Nanobody design against an IrrE N-terminal-like domain

The target is an IrrE N-terminal-like domain-containing protein from Brevibacterium.

Target sequence: MKNLFALAESKGIKVQEVQLRAFRGFYVKEVKIIVVSSLLNTAQKRTTLAHELGHAHYGDEAVLDQPMHEWQERRADEWAAQFLIAPQQYAEAESLHGPHPGAIAQHLNVTRELTEVWQTLIRKAA

Starting nanobody, numbered sequentially along the chain: QVQLVESGGGLVQAEGSLRLSCLVSGDISNFFSMGWYRQAPGKQREFVARIFSDGFKVYADSVRGRFTISKDNSKKTLYLQMGSLQPEDTAVYYCRLDLRRTYWGQGTQVTVSS

Predicted structure:
Amino acid sequence: MKNLFALAESKGIKVQEVQLRAFRGFYVKEVKIIVVSSLLNTAQKRTTLAHELGHAHYGDEAVLDQPMHEWQERRADEWAAQFLIAPQQYAEAESLHGPHPGAIAQHLNVTRELTEVWQTLIRKAA
Amino acid sequence: QVQLVESGGGLVQAEGSLRLSCLVSGDISNFFSMGWYRQAPGKQREFVARIFSDGFKVYADSVRGRFTISKDNSKKTLYLQMGSLQPEDTAVYYCRLDLRRTYWGQGTQVTVSS
């Protein structure tokens, strides 16, 4: 969380935790605010904040074309995975737990889904 | 077929109030957000206020404390209550709906005289 809040501050982005039932979080480009649901656990909050910072990094705006929307979400996830998961940290977790994304995610304090994104990125690079 | 129709604009003296309405037609049960934007002559369209489906509200700094966005889901209507109006608030005000795609209304003119 410390590195994520520092990054948000450096970009002039305010981060708010609000009780959201319909969303994990969102980025409001017009006012540079990220909202994260207060209902999330710590791994989910870290992952969600990094994902929304990914949208901020790319300057994403809401789009309704489904392939473009899916592409924006994927690149935000890829950005978040690369920001939160260092190759050395992943290698240590994998050596302890095997290539099981749930166990690795718990060790890294990120979501299972983000760990799977990271694993996919590494396989493409190989 | 989603359509947005703004109403409630007009001429008002400085420090006055207006309430804008945006009537939405069609199925919007899964909307993401609705909002108000405005465009003054010779300027780019700017953000005014936005409300998300779970009720979270965001305002531009220039209107915070003076304007209130709200929605009535049963009437499918978005509102903007504008108070303490100043000549700088003069613009065409547009309603925006974010659903599966973004929809815009045709706008309603607000003119604030000194």
């Amino acid at each position: 969380m410390k590195n994520l809040f520092a990054l948000a501050e450096s970009k002039g982005i305010k981060v708010q935790e609000v009780q959201l039932r319909a969303f994990r979080g969102f980025y409001v480009k017009e006012v540079k605010i990220i909202v994260v649901s207060s209902l999330l656990n710590t791994a989910q909050k870290r992952t969600t904040l990094a994902h929304e910072l990914g949208h901020a990094h790319y300057g994403d705006e809401a789009v309704l074309d489904q392939p473009m929307h899916e592409w924006q979400e994927r690149r935000a996830d890829e950005w978040a995975a690369q920001f939160l998961i260092a190759p050395q940290q992943y290698a240590e977790a994998e050596s302890l737990h095997g290539p099981h994304p749930g166990a690795i995610a718990q060790h890294l304090n990120v979501t299972r889904e983000l760990t799977e994104v990271w694993q996919t990125l590494i396989r493409k690079a190989a | 077929q989603v359509q947005l129709v703004e109403s409630g604009g007009g001429l008002v003296q400085a420090e006055g109030s207006l309430r804008l309405s945006c009537l939405v037609s069609g199925d919007i049960s899964n909307f993401f957000s609705m909002g108000w934007y405005r465009q003054a002559p010779g300027k780019q369209r700017e953000f005014v206020a936005r409300i998300f489906s779970d009720g979270f509200k965001v305002y531009a700094d220039s209107v915070r404390g003076r304007f209130t966005i709200s929605k009535d889901n049963s009437k499918k209507t978005l509102y903007l209550q504008m108070g303490s109006l100043q000549p700088e608030d003069t613009a065409v005000y547009y309603c925006r709906l974010d659903l599966r795609r973004t929809y815009w209304g045709q706008g309603t003119q607000v003119t604030v005289s000194s």

All structures and binding outcomes here are computed, and none has been measured.

The first step makes R100G in the binder's CDR3, where the arginine only grazes target L64. With R100G, the predicted hold of the binder on the target is essentially unchanged. The glycine grazes L64 too, so the long charged side chain appears to contribute little here. The starting design remains the template, meaning the best design so far, on which each step builds.

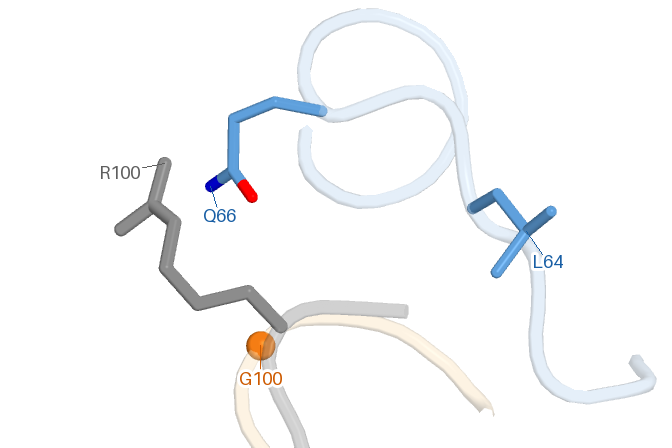
R100G near target L64 and Q66, with the old side chain in gray, the new one in orange and target residues in blue. The close-ups each come from a single predicted structure, whose polar contacts are dashed; the text goes by what most predictions agree on, which may be fewer bonds.

The next step combines F52Y/F56L/T102H. In CDR2, F52 lies against target F26 and V28, and F56 against target V18, F26 and V35, all strand residues. T102 in CDR3 just brushes target L64. The model indicates impaired binding for the triple mutant. It has no reliable pose, so its contacts cannot be read. Adding a hydroxyl to one ring and removing the other may disturb the fit to the hydrophobic strands, but the three effects cannot be separated. The template stays.

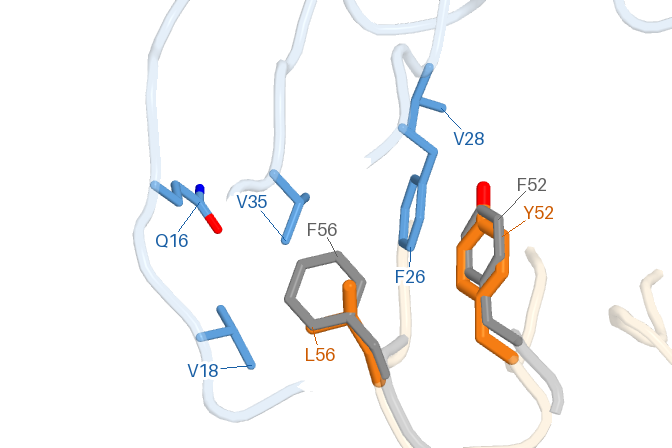
F52Y and F56L beside target V18, F26, V28 and V35.

R50L replaces the CDR2 arginine that forms a salt bridge with target E30. This variant is predicted to lose much of its affinity and is set aside. The model cannot place it with confidence. Leucine can neither balance the glutamate's charge nor hydrogen bond to it, which probably explains the loss.

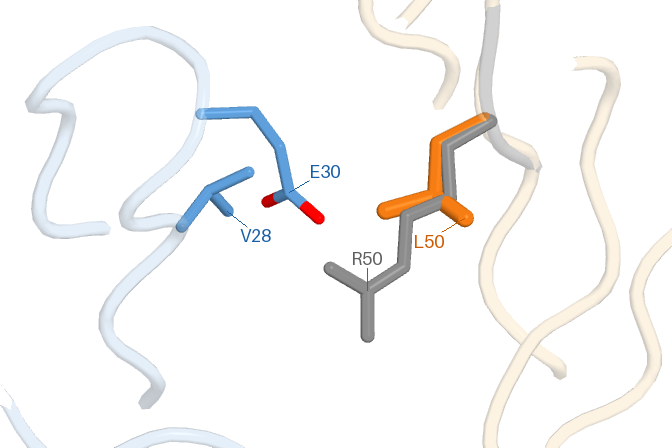
R50L laid onto the template's pose, with target V28 and E30.

F32Y adds a hydroxyl to a CDR1 ring that rests on target F23. In the prediction, this mutant looks like a wash. Y32 rests on F23 as well, suggesting that the ring does the work and the hydroxyl adds little. The template keeps F32.

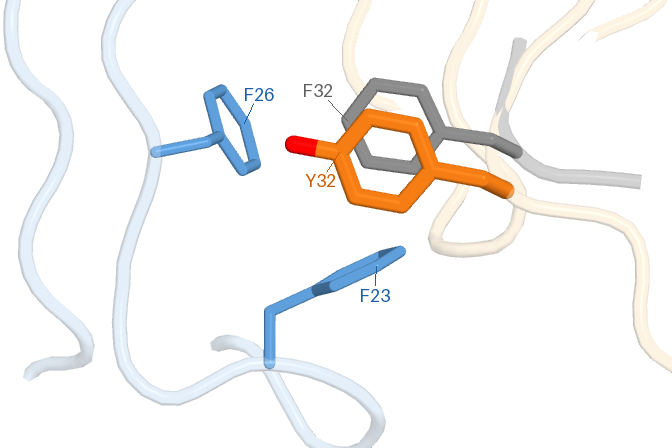
F32Y beside target F23 and F26.

S29G/S53G/L99A trims one side chain in each CDR. S29 has no lasting contact with the target, S53 skims target F23 and L99 skims target L64. With these mutations, the modelled association seems to hold. G29 still has no steady contact, G53 still skims F23, and A99 loses its slight touch on L64. The original side chains apparently supply little, and none of the mutations is kept.

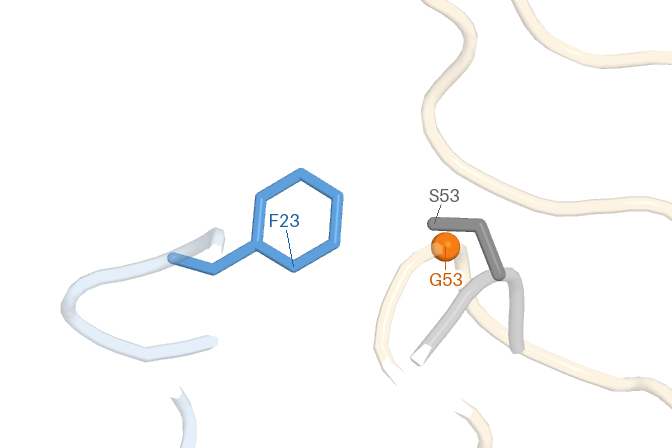
S53G next to target F23.

R50A puts a small side chain in place of the arginine paired with target E30. With R50A, the predicted hold on the target loosens sharply, and the template is retained. Again there is no trustworthy pose. Since alanine and leucine both fare badly, the missing arginine and its salt bridge are a likelier cause than crowding by the replacement.

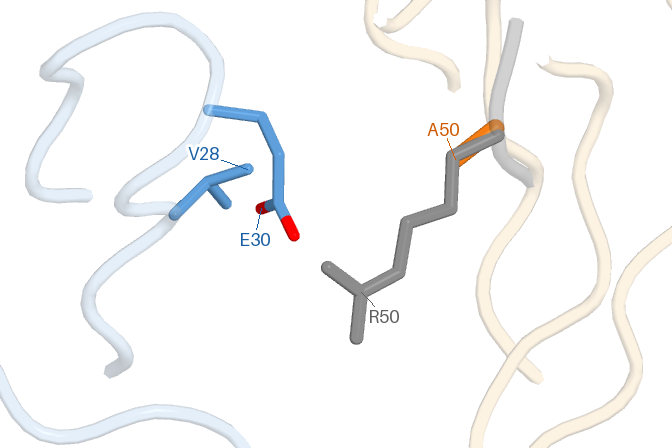
R50A with target V28 and E30.

R101V changes a CDR3 arginine that makes only glancing contact with target L64. The model reports about the same binding as for the template. V101 settles against target V63 and L64, while binder D54 loses its contact with target F23. The gain and the loss may offset each other. R101 stays.

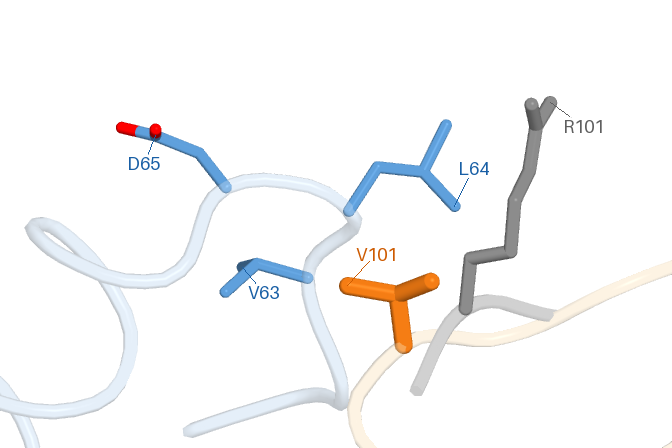
R101V beside target V63, L64 and D65.

S53L enlarges the CDR2 residue that lightly touches target F23. The variant is expected to gain affinity. L53 now packs against F23, and a leucine can plausibly cover aromatic surface that serine, or the glycine tried earlier, leaves open. The S53L design becomes the template.

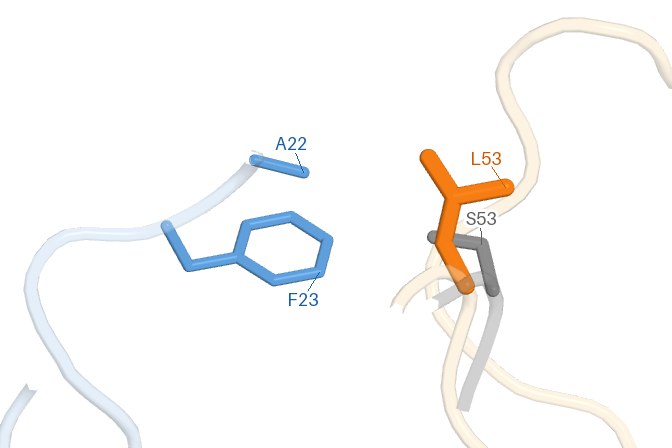
S53L next to target A22 and F23.

R50K/L53K/D54N alters three CDR2 positions. R50 pairs with target E30, and L53 covers target F23. In this template, D54 lies along target L20, A22 and F23 and hydrogen bonds to the backbone of target R21 and A22. The mutant looks like a large step backward in predicted binding, and it is dropped. No dependable pose emerges. Lysine keeps the charge at 50 but lacks arginine's reach and hydrogen-bonding geometry, K53 puts a charge where a hydrophobic contact helped, and N54 is a weaker acceptor than aspartate. Any of these could be responsible.

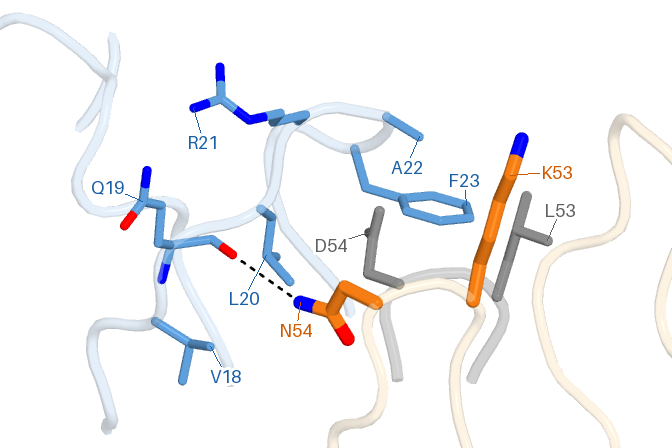
L53K and D54N along target L20, R21, A22 and F23.

F52V/F56W/D98F changes the two CDR2 rings that sit on target V18, F26, V28 and V35, along with a CDR3 aspartate that has no consistent target contact. With this set, the computed association deteriorates severely. The binder's position becomes uncertain. Valine may be too short at 52, tryptophan too bulky at 56, or F98 may disturb CDR3, and the step does not distinguish among them. The template is unchanged.

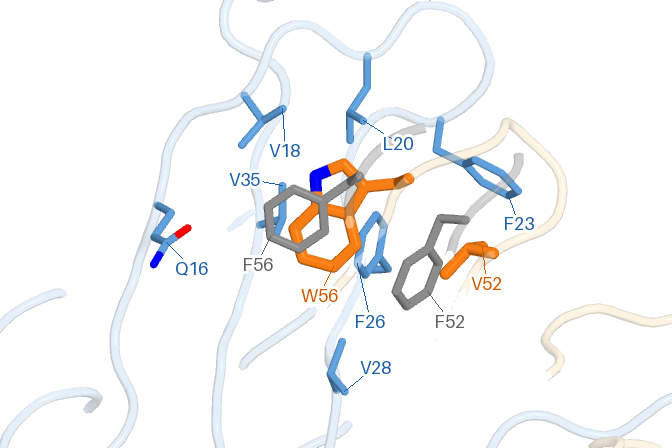
F52V and F56W with target V18, F26, V28 and V35.

T102L acts on a CDR3 threonine that, in the current template, barely reaches target V63. With T102L, the predicted hold on the target tightens. L102 lies against target A62, V63 and L64, a nonpolar stretch of loop that likely suits a longer hydrophobic side chain. Elsewhere, binder L53 picks up target A22 and binder D54 comes off target F23. The mutation joins S53L in the template.

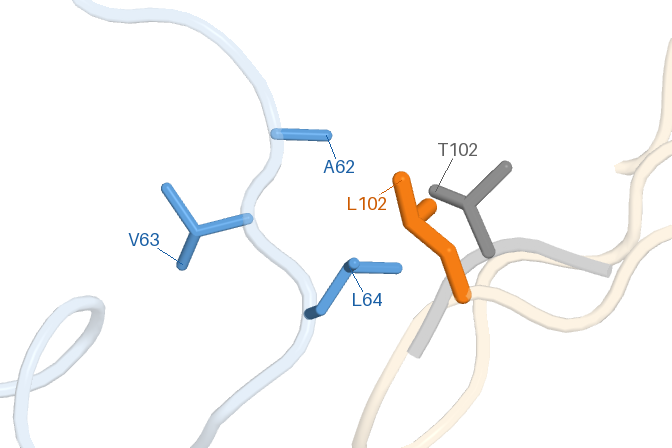
T102L beside target A62, V63 and L64.

D54V/D98L/L102V comes next. D54 touches target L20 and hydrogen bonds to the backbone of target R21 and A22, D98 grazes target A62, and L102 covers target A62, V63 and L64. The model gives badly impaired binding, so the template stands. The pose is too uncertain to inspect. A valine side chain cannot make the hydrogen bonds at 54 and has less reach than leucine at 102. Both are plausible costs, though neither can be separated from the other or from D98L.

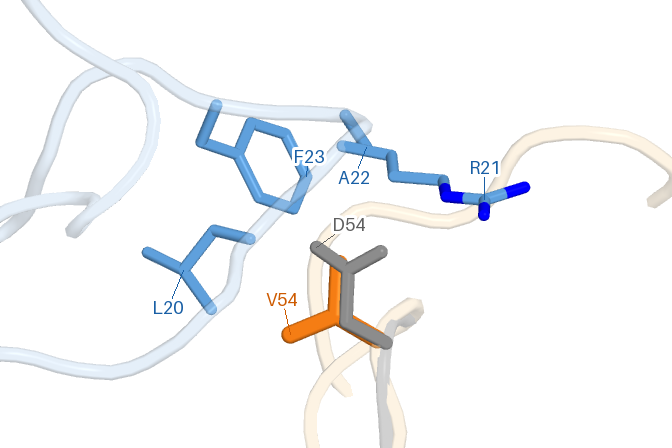
D54V laid onto the template's pose, with target L20, R21, A22 and F23.

D54E lengthens by one carbon the acidic residue that touches target L20 and bonds to the backbone of target R21 and A22. This variant is predicted to gain affinity. E54 keeps both backbone hydrogen bonds and the L20 contact, and also packs against R21. Binder F56 gains contact with target Q16, while binder L53 lets go of target A22. The extra length probably lets the carboxylate meet the loop backbone while the rest of the side chain covers more surface. D54E is carried forward.

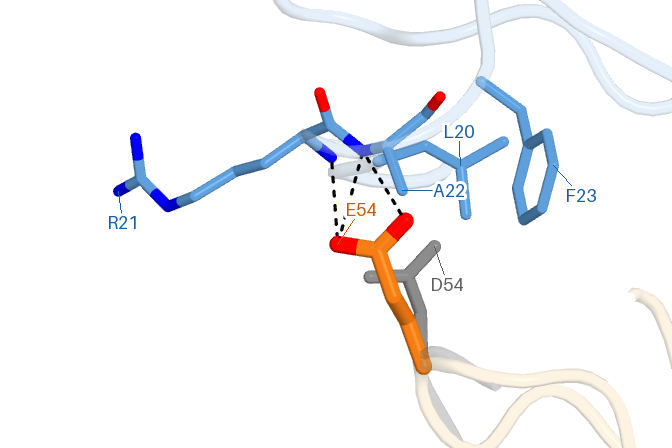
D54E along target L20, R21, A22 and F23.

M34L/F56Y/R100G touches all three CDRs. M34 has no regular contact with the target, F56 rests on target Q16, V18, F26 and V35, and R100 now lies against target Q66. In the model, this mutant looks like an improvement. Y56 keeps the three hydrophobic contacts and hydrogen bonds to Q16. The backbone of G100 hydrogen bonds to target H69, and L34 makes no steady contact. Binder L102 gains a backbone-to-backbone hydrogen bond with target V63, while binder R96 loses its salt bridge to target E30. The tyrosine hydroxyl and a reseated CDR3 may both help. R100G alone was neutral on the starting design, but no mutation is isolated on this template. All three are carried forward.

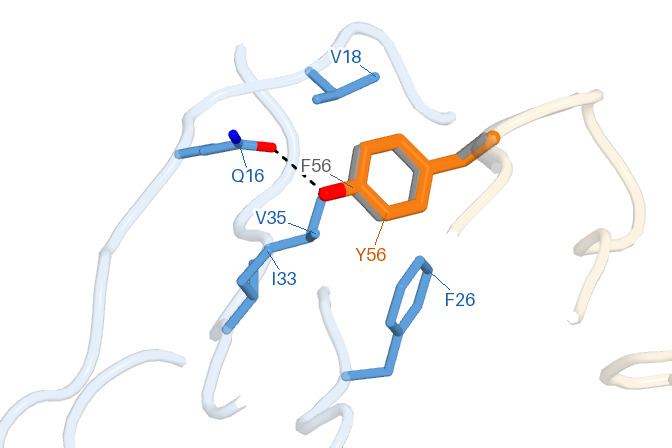
F56Y with target Q16, V18, F26, I33 and V35.

Y56K replaces the tyrosine that bonds to target Q16 and covers target V18, F26 and V35. With Y56K, the predicted association deteriorates drastically. The model finds no convincing placement. Lysine could in principle hydrogen bond to glutamine, but it likely makes a poor substitute for a flat ring on a hydrophobic patch, where its charge would be costly to bury. Y56 is retained.

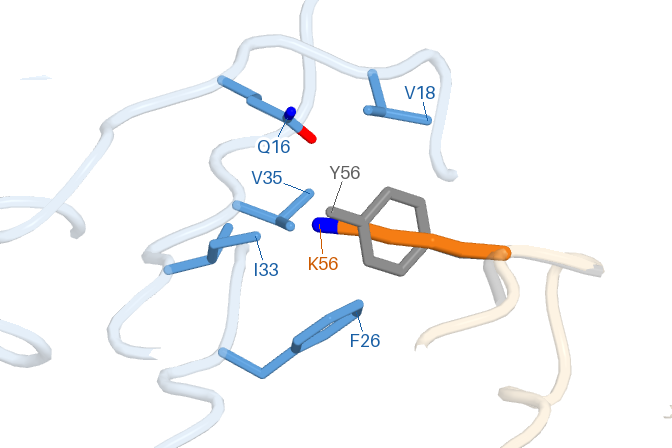
Y56K laid onto the template's pose, with target Q16, V18, F26 and V35.

L53P changes the CDR2 leucine that sits on target F23. With L53P, the modelled hold on the target loosens. P53 still packs against F23, but neighboring binder E54 loses its packing on target A22. Proline's restricted backbone may shift the turn that presents E54, and its small ring may cover F23 less well. The template keeps L53.

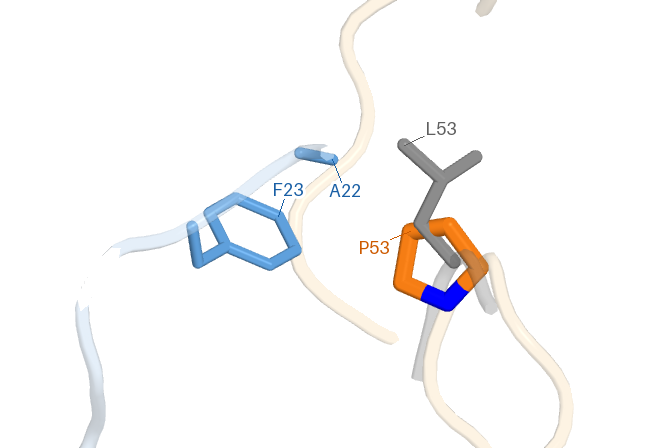
L53P next to target A22 and F23.

The best design overall is the last template, M34L/S53L/D54E/F56Y/R100G/T102L. It has a confidently modelled interface and is predicted to bind far better than the starting nanobody.

Final sequence: QVQLVESGGGLVQAEGSLRLSCLVSGDISNFFSLGWYRQAPGKQREFVARIFLEGYKVYADSVRGRFTISKDNSKKTLYLQMGSLQPEDTAVYYCRLDLGRLYWGQGTQVTVSS

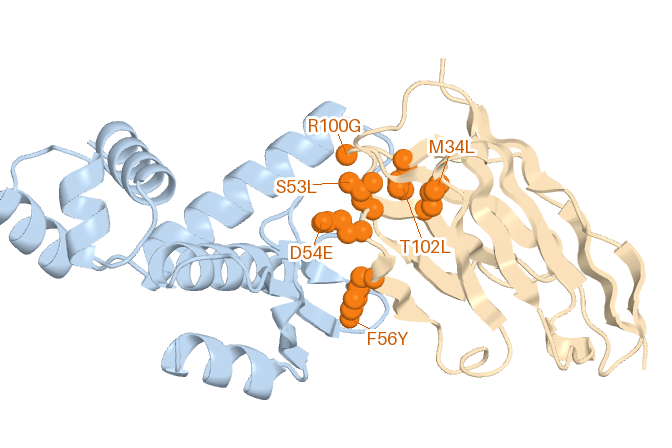
The final complex, with the target in pale blue, the binder in pale orange and the side chains that differ from the start as orange spheres.

The predictions favor a binder that meets target E30 with an arginine at 50, supported in the framework by a hydrogen bond from Y37 and packing from F47. Next to it, they favor aromatic rings on the target's hydrophobic strands: F52 on target F26 and V28, and a ring at 56 on target V18, F26 and V35. Tyrosine at 56 also bonds to target Q16, although its benefit is seen only in combination. Binder V58 adds contact with target V31.

Target F23 is best served by a ring at binder position 32, either phenylalanine or tyrosine, and a leucine at 53. The backbone of target R21 and A22 favors an acidic side chain at 54, with glutamate ahead of aspartate. In CDR3, leucine at 102 suits target A62, V63 and L64, while positions 100 and 101 tolerate the substitutions tried.

The predictions argue most clearly against leucine or alanine at 50, lysine at 56 and proline at 53. Replacing F52 or D98, putting leucine or tryptophan at 56, or removing the acid at 54 appears only in combinations that fare worse, so these changes call for caution, but their individual costs are unknown.